User: The target is a thioesterase domain-containing protein from the jellyfish Clytia hemisphaerica, possibly one domain of a longer chain, and the binder is a 65-residue minibinder.
Target sequence: MAASRYLAAAQKAIKQVANHPTLKNYNTTILSPLKVVGATDEGVIKFNWKVEEKHLTPAGRLHGGLTAGIIDLTHGIAVSDCTQTATTLELNINYMRYVPNNELLDIESRVAKQGSRIAFLETTIMDSKGRIIATGKQTAMLVDVSKAYEFSQEVLSGA
Starting binder: GDDDADERARRVFLKILFQLAVERLFQHGGRRATFTFDDADGDEITLDARELERYIRARLDERRR

Folding the sequences together gives this model.
């Protein structure tokens, strides 16, 4: 019960951003079907993601580029320590199974290794039958957001 | 137990909150931009980037070992 209030708040925030009347971009498209489920003791963050017709190629399968966007976004969440953002250096994806319309994907994302400037991230995506449809590995450069923000503020204040 | 699950969920919330806020606060105007969200108790909170960093850091530091 108590754990669900934080996940509910997170989900409400996701919906507010995804449904924002004027902020529309690549990430809001990915956020729209995204639901946060929880996290494991080992630090795996769990999501689900509902496939809809607009996500499909003309062949009727989930667009592989959208799978890549899902993995990239969930890695950004997993690696966040609230001081740094991640910039992609390498994103490797193995596509193992076709994904049809209406599939509910289970996504598990984790930080495999984090150094001071580089993080390695891993995701497994499964279908509703528990079959692996894709895996992703990412190498990301970590950028300190607060330092960049502090510099911008000093410039604007006439320092 | 339940405290551990609660702590994991709280950390996930903070990670998601940070991820959602970064683009808005960085892209839209820096120092004057704000991000509005409902916290886990249902209270609506509006913070600029500096306040948001302090909000999240304080809550992460409370549960760090």
């Amino acid at each position: 019960m108590a754990a669900s209030r934080y996940l509910a708040a997170a989900q409400k925030a996701i919906k507010q951003v995804a449904n924002h009347p004027t902020l529309k971009n690549y990430n809001t498209t990915i956020l729209s079907p995204l639901k946060v489920v929880g996290a494991t003791d080992e630090g795996v963050i769990k999501f689900n993601w509902k496939v809809e017709e607009k996500h499909l190629t003309p062949a009727g399968r989930l667009h592989g580029g959208l799978t890549a966007g899902i993995i990239d976004l969930t890695h950004g969440i997993a690696v966040s320590d609230c001081t740094q953002t991640a910039t992609t250096l390498e994103l490797n994806i193995n596509y193992m199974r076709y994904v049809p319309n209406n599939e509910l994907l289970d996504i598990e994302s984790r930080v495999a290794k984090q150094g001071s400037r580089i993080a390695f991230l891993e995701t497994t995506i499964m279908d509703s039958k528990g079959r692996i449809i894709a895996t992703g590995k990412q190498t990301a450069m970590l950028v300190d957001v607060s330092k960049a923000y502090e510099f911008s503020q000093e410039v604007l204040s006439g320092a | 137990g339940d405290d551990d699950a609660d702590e994991r969920a709280r950390r996930v919330f903070l990670k998601i909150l940070f991820q959602l806020a970064v683009e808005r606060l960085f892209q839209h105007g820096g120092r004057r931009a704000t991000f509005t969200f409902d916290d886990a108790d249902g209270d609506e909170i509006t913070l600029d980037a500096r306040e948001l960093e302090r909000y999240i850091r304080a809550r992460l530091d409370e549960r760090r070992r």
What does the site look like?

Expert: Much of it is greasy. The target's Ala10, Ala13, Ile14 and Val17 lie on helices beside Val36 and Ile45 on strands, and a second patch holds Cys82, Val145, Ala148 and Tyr149. Charged residues dot the surface, among them Arg5, Lys12, Asp41 and Glu150. The binder's long first helix supplies most of the contacts: its Ile16 and Leu20 cover the greasy helices, while Lys15 reaches Ile77 and Ser80. Its Asp38, on a strand, pairs with the target's Lys12, and its second helix touches the Cys82 patch more lightly. Nothing here has been measured in a laboratory; the structures and the binding outcomes are all computed.

User: The first step combines Asp6Glu and Arg24Tyr, both on helix 1. Which better describes the variant: a stronger binder than the starting design, or a weaker one?

Expert: A stronger binder, by prediction, so both substitutions carry forward. Glu6 keeps the acid's charge and its contact with the target's Tyr6. At 24, arginine only grazes the target's His20, whereas tyrosine lies against His20 and Leu23. The aromatic ring probably suits that pair better, though the step doesn't separate the two changes.

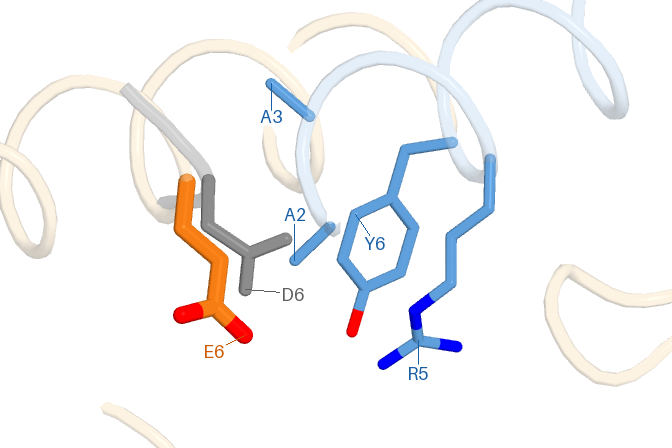
Asp6Glu in close-up, with the old side chain gray, the new one orange, and the target's Ala2, Ala3, Arg5 and Tyr6 blue. Throughout, dashed lines are the polar contacts of just the one model drawn; the text goes by what most predictions agree on, which may be fewer bonds.

User: Next come Phe18Arg on helix 1 and Arg50Met on helix 2. Do they leave the binding affinity intact?

Expert: Yes, predicted affinity is about the same, and the incumbent stays. Phe18 sits against the target's Cys82, Thr83, Gln84 and Val145. Arg18 trades that for hydrogen bonds to the backbone of Asp81 and Gln84. Met50 gains contact with Tyr149, where Arg50 merely brushes Glu150. New polar contacts may offset the lost greasy ones.

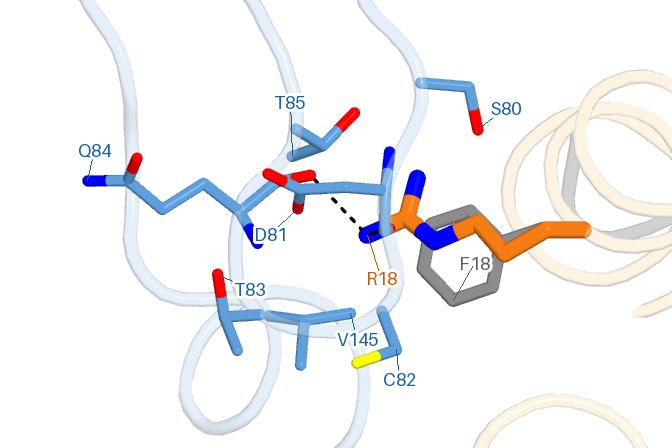
Phe18Arg in close-up, with the target's Ser80, Asp81, Cys82, Thr83, Gln84, Thr85 and Val145.

User: Tell me what Leu14Met, on helix 1, and Phe37Ile, on strand 1, do together to affinity for the target.

Expert: They are predicted to lower it, so neither is kept. Residue 14 grazes the target's Cys82 before and after. Ile37 settles on Ala13, where Phe37 barely reaches Gln16, so that position actually gains contact. The backbone hydrogen bond from the binder's Gly30 to Tyr149 disappears, but the contacts don't clearly explain the loss.

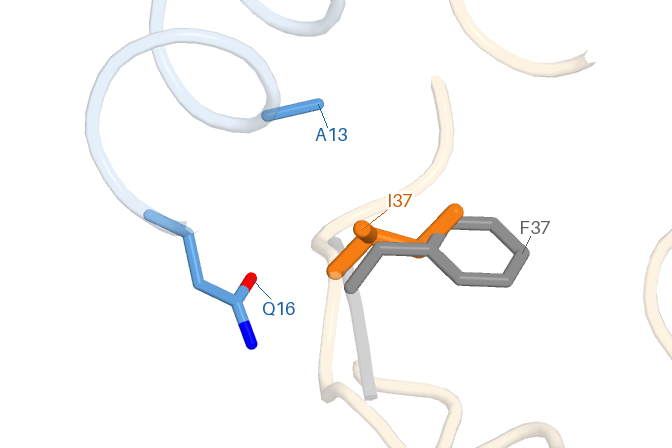
Phe37Ile in close-up, with the target's Ala13 and Gln16.

User: Ala9Val comes alone, in the middle of the helix 1 face. Does it strengthen or weaken the complex with the target?

Expert: It weakens it, according to the prediction, and the incumbent keeps Ala9. The result belongs to this substitution alone, yet the contacts don't explain it: alanine touches the target's Leu7, while valine touches Leu7, Ala3 and Tyr6. More contact doesn't guarantee a better predicted fit.

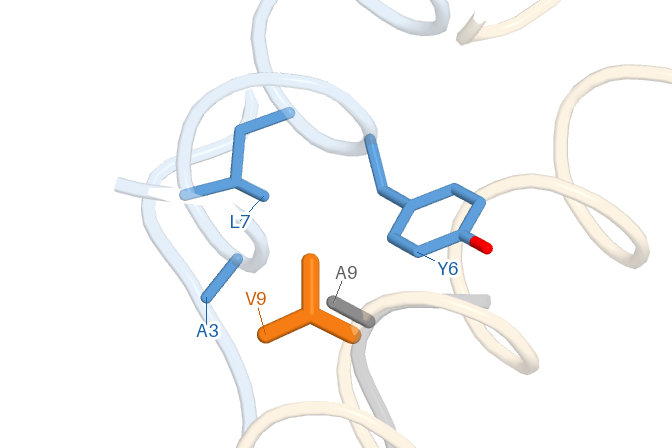
Ala9Val in close-up, with the target's Ala3, Tyr6 and Leu7.

User: Now four at once: Lys15Arg, Ile16Val and Gln27Glu on helix 1, and His28Gln in the loop after it. Gain, loss, or neutral with respect to binding?

Expert: Loss, by prediction, and all four are dropped. Arg15 stays on the target's Ser80 but gives up Ile77 and the hydrogen bonds to the backbone of Ala78 and Ser80. Val16, being smaller, no longer reaches Val36, though it keeps Ala10, Ile14 and Ile77. Glu27 still rests on Leu23, and Gln28 has only a fleeting contact, as His28 does. Reduced contact at 15 and 16 may contribute, but no single change can be blamed.

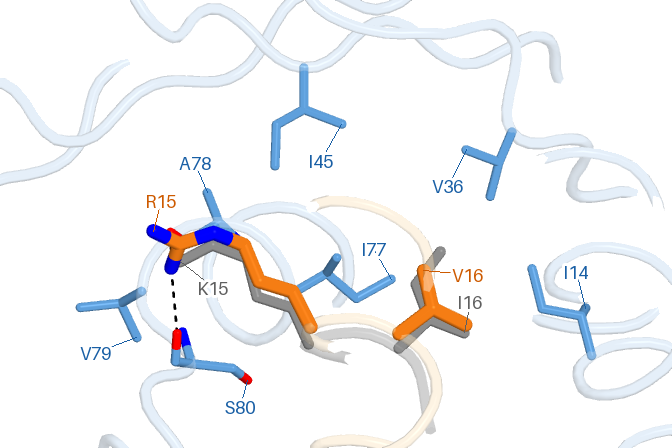
Lys15Arg and Ile16Val in close-up, with the target's Ile14, Val36, Ile45, Ile77, Ala78, Val79 and Ser80.

User: The next step pairs Ala5Ile, on helix 1, with Phe37Glu, on strand 1. Is the variant a stronger binder than the incumbent, or a weaker one?

Expert: A much weaker one, the model predicts, so the incumbent stands. Ile5 only skims the target's Ala2, and Glu37 has no lasting contact. Nearby, the binder's Asp39 gains a salt bridge with Arg5, but Thr36 loses its backbone hydrogen bond to Gln16. Putting a charge where a greasy ring was may be costly, though Ala5Ile could share the blame.

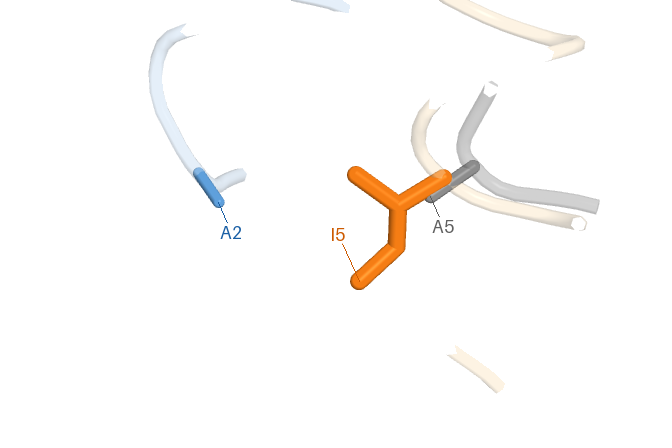
Ala5Ile in close-up, with the target's Ala2.

User: Then Arg8Ala, Lys15Arg and Leu20Val on helix 1, with Glu53Gln on helix 2. Is the binding affinity left intact?

Expert: No, affinity is predicted to increase, and all four join the incumbent. Ala8 gives up arginine's contact with the target's Asp41 but still touches Ala39 and Thr40. Arg15 keeps Ile77 and Ser80. Val20 holds everything Leu20 did: Ala13, Ile14, Val17 and Leu31. Gln53 now hydrogen-bonds to the backbone of Cys82, where Glu53 only brushes Ser146. A neutral amide may suit that spot better than an acid, but the gain belongs to the group.

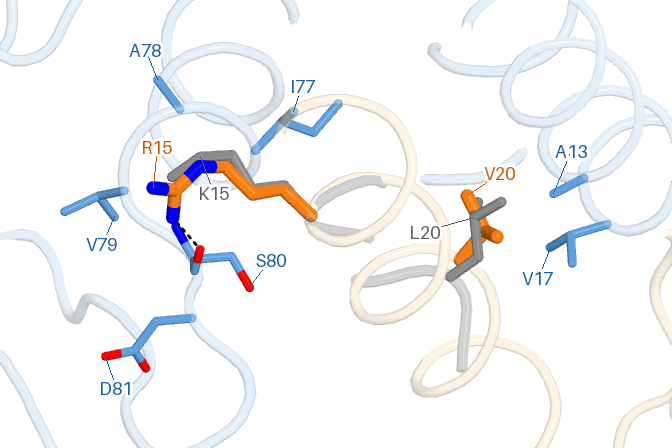
Lys15Arg and Leu20Val in close-up, with the target's Ala13, Val17, Ile77, Ala78, Val79, Ser80 and Asp81.

User: Tell me what Arg15Asn, on helix 1, and Thr36Met, on strand 1, do to affinity.

Expert: Together they are predicted to lower it greatly, and both are rejected. Asn15 still touches the target's Ile77 and Ser80, but its hydrogen bond goes to the backbone of Ile77 instead of Ser80. Met36 keeps the backbone hydrogen bond to Gln16. Asparagine is shorter and uncharged, which may matter at 15; the pairing leaves that unproven.

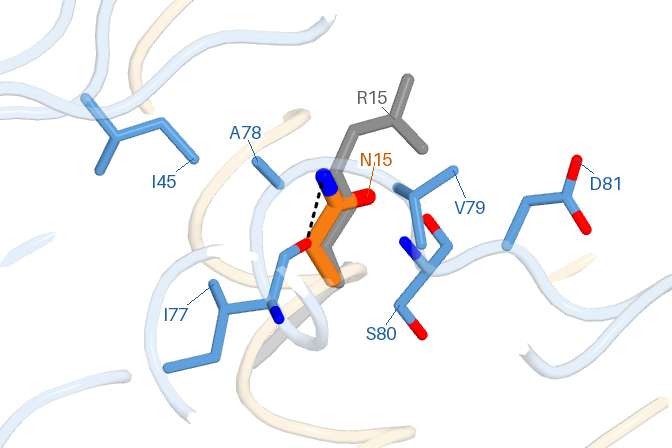
Arg15Asn in close-up, with the target's Ile45, Ile77, Ala78, Val79, Ser80 and Asp81.

User: Four more: Phe18Leu on helix 1, Asp39Leu on strand 1, Ala40Gly in the loop after it, and Arg57Gln on helix 2. Do they strengthen or weaken the complex?

Expert: They weaken it badly, by prediction, and the incumbent is unchanged. Leu18 touches the target's Asp81 in place of Cys82 and Val145. Leu39 makes only glancing contacts, much as Asp39 does. Gly40 has no side chain to rest on Arg5 and Tyr6, as Ala40 does, and Gln57 keeps Cys82 but loses Thr83. Lost greasy contact is a plausible cause, shared among several positions.

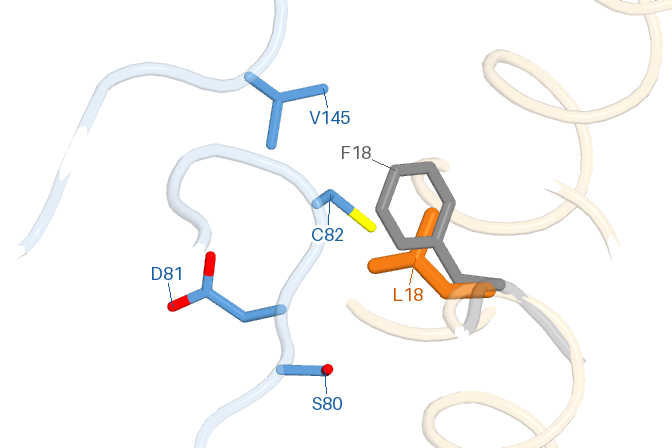
Phe18Leu in close-up, with the target's Ser80, Asp81, Cys82 and Val145.

User: Asp4Asn and Gln19Arg, both on helix 1, come next. Gain, loss, or neutral?

Expert: Neutral, as far as the prediction can tell, so the incumbent stays. Asp4 sits near the target's Asp41, a like charge; Asn4 removes that clash and hydrogen-bonds to Asp41. Arg19 keeps Ile77 but loses Gly76 and Ser80, including its hydrogen bonds there. The improvement at one position may cancel the loss at the other.

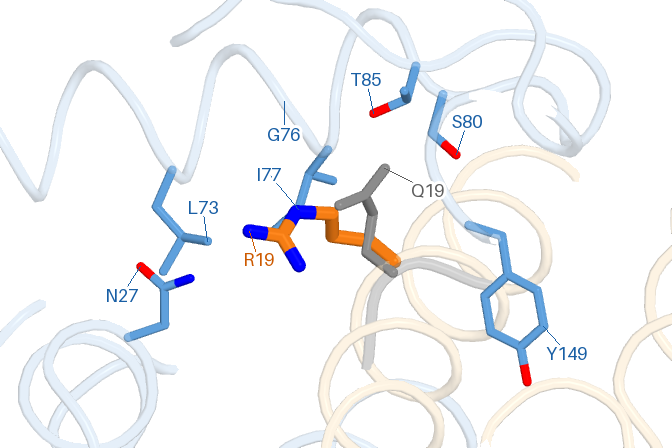
Gln19Arg in close-up, with the target's Asn27, Leu73, Gly76, Ile77, Ser80, Thr85 and Tyr149.

User: Phe13Ala is tried alone on helix 1. Does it make a stronger binder than the incumbent, or a weaker one?

Expert: Neither; it is predicted to bind about equally well, and Phe13 stays. The ring touches the target's Tyr6, Ala9 and Ala10, while alanine touches only Tyr6. Since this is a single substitution, the prediction suggests that the large ring adds little here, despite its wider contact.

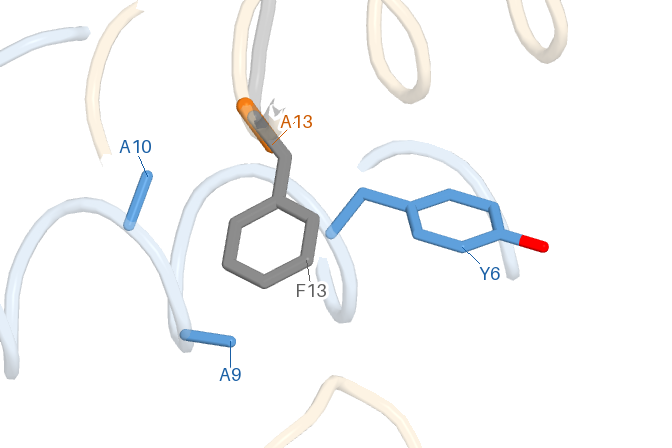
Phe13Ala in close-up, with the target's Tyr6, Ala9 and Ala10.

User: Another single change: Ala49Phe, on helix 2. Does affinity stay intact?

Expert: No, it is predicted to increase, and Phe49 enters the incumbent. Ala49 rests on the target's Phe151; Phe49 rests on Val145 instead. A large greasy ring probably suits that greasy neighbor. With nothing else altered, the predicted gain belongs to this substitution.

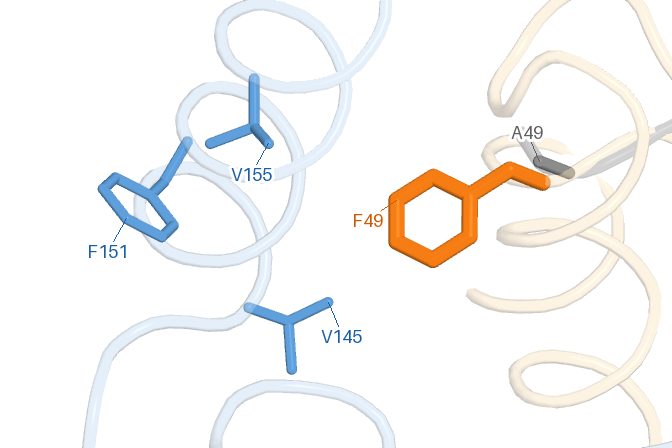
Ala49Phe in close-up, with the target's Val145, Phe151 and Val155.

User: Tell me what Glu6Val and Glu23Ile, both on helix 1, do to affinity.

Expert: They are predicted to raise it, and both are kept. Glu6 hydrogen-bonds to the target's Ser4 and touches Tyr6; Val6 instead covers Met1, Ala2, Ala3 and Tyr6. Ile23 gives up glutamate's hydrogen bonds to Asn25 and Asn27 but stays against Asn27. Swapping charge for greasy surface likely helps at 6, although the pair is untested apart.

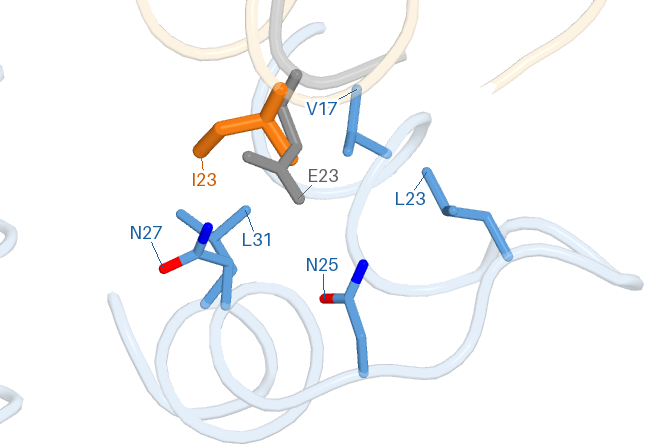
Glu23Ile in close-up, with the target's Val17, Leu23, Asn25, Asn27 and Leu31.

User: Helix 1 changes twice more, with Val6Tyr and Phe26Leu. Do these strengthen or weaken the complex?

Expert: They weaken it, the model predicts, so Val6 and Phe26 remain. Tyr6 hydrogen-bonds to the target's own Tyr6 and touches Ala2, but loses Met1 and Ala3. Leu26 keeps Tyr149 and loses Ala148 and Ser152. The binder's Arg31 also loses its salt bridge with Glu150. Reduced contact at both positions fits the result without dividing the blame.

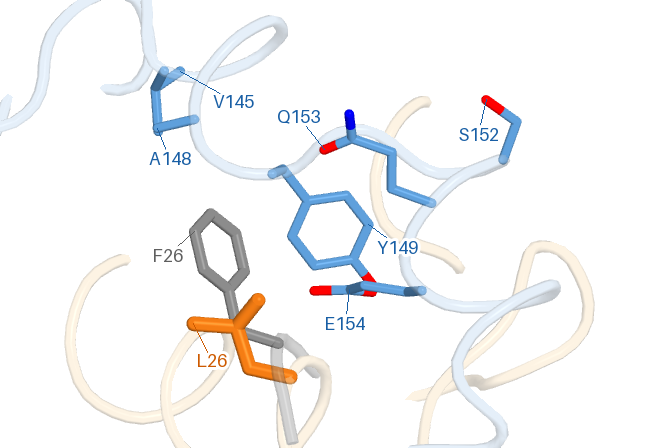
Phe26Leu in close-up, with the target's Val145, Ala148, Tyr149, Ser152, Gln153 and Glu154.

User: How about Arg15Lys, on helix 1, with Gly30Asp, in the loop after it: gain, loss, or neutral?

Expert: Neutral, by prediction, and the incumbent holds. Lys15 touches the target's Ile77 and Ser80 and hydrogen-bonds to the backbone of Ala78 and Ser80; Arg15 does similar work at Ser80. Asp30 loses glycine's faint contacts with Tyr149, Gln153 and Leu156. Both side chains at 15 are long and positive, which may be why they appear interchangeable.

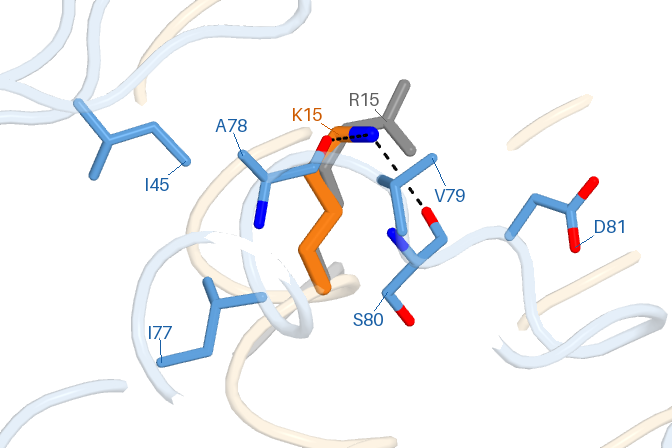
Arg15Lys in close-up, with the target's Ile45, Ile77, Ala78, Val79, Ser80 and Asp81.

User: Finally, Ile23Glu on helix 1, Gly30Ile in the loop, and Phe49Ala and Gln53Asp on helix 2. Is this a stronger binder than the incumbent, or a weaker one?

Expert: A far weaker one, by prediction, and none is adopted. Glu23 regains a hydrogen bond to the target's Asn25 and stays on Asn27. Ile30 has no steady contact. Ala49 loses Val145, Ser146 and Tyr149, while Asp53 loses the hydrogen bonds Gln53 makes to Ser146 and the backbone of Cys82. The emptied helix 2 contacts are a likely cause, but four changes share the result.

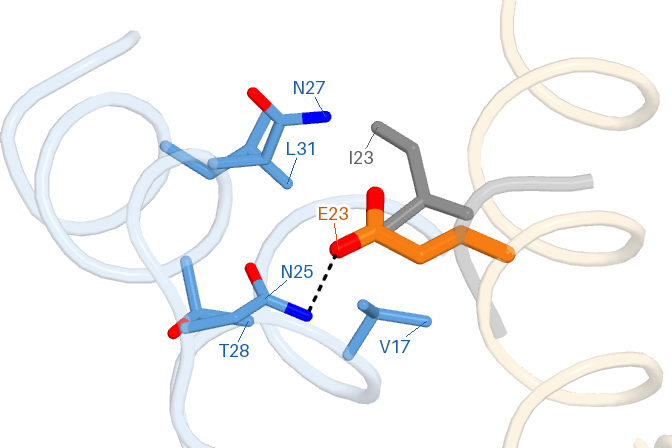
Ile23Glu in close-up, with the target's Val17, Asn25, Asn27, Thr28 and Leu31.

User: So which design is the overall best?

Expert: The incumbent from the Glu6Val and Glu23Ile step, predicted to bind far more strongly than the start. It carries Val6, Ala8, Arg15, Val20, Ile23, Tyr24, Phe49 and Gln53.
Final binder: GDDDAVEAARRVFLRILFQVAVIYLFQHGGRRATFTFDDADGDEITLDFRELQRYIRARLDERRR

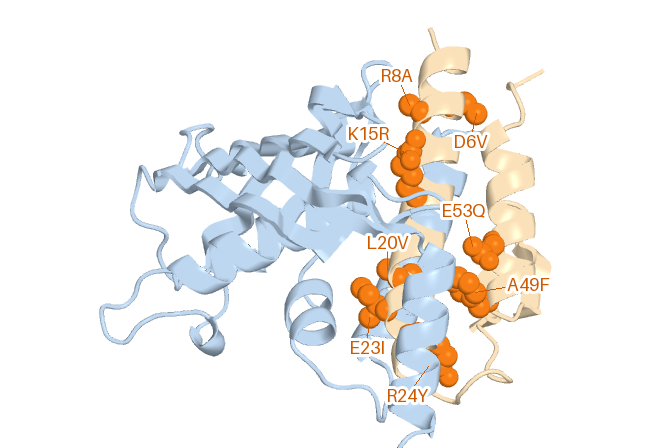
The whole final complex, with the target pale blue, the binder pale orange, and side chains that differ from the start as orange spheres.

User: What does this target want from a binder?

Expert: The predictions favor a greasy helix 1 face. Ile16 and Val20 cover the target's Ala10, Ala13, Ile14 and Val17, and valine serves at 20 as part of a winning group. At 6, small and greasy looks best: Val6 arrives in a winning pair, and Tyr6 appears in a losing one. Position 9 favors alanine over valine, on single-change evidence.

On helix 2, Phe49 is the clearest lesson, since it wins alone and its removal features in a large predicted loss. Beside it, a neutral amide at 53 looks preferable to an acid, though neither change there is tested alone.

Position 15 favors a long, positive side chain near Ser80, with lysine and arginine looking similar; asparagine appears only in a heavily losing pair. Tyr24 suits His20, Asp38 pairs with Lys12, and Arg31 pairs with Glu150.

Some positions look forgiving. Phe13 can shrink to alanine without predicted cost, and Arg18 is tolerated alongside Met50. It seems wise to avoid replacing Phe37, since isoleucine and glutamate both appear in losing pairs, and to be wary of trimming Phe26. Above all, contact alone is a poor guide: Ala9Val gains it and is still predicted to bind less well.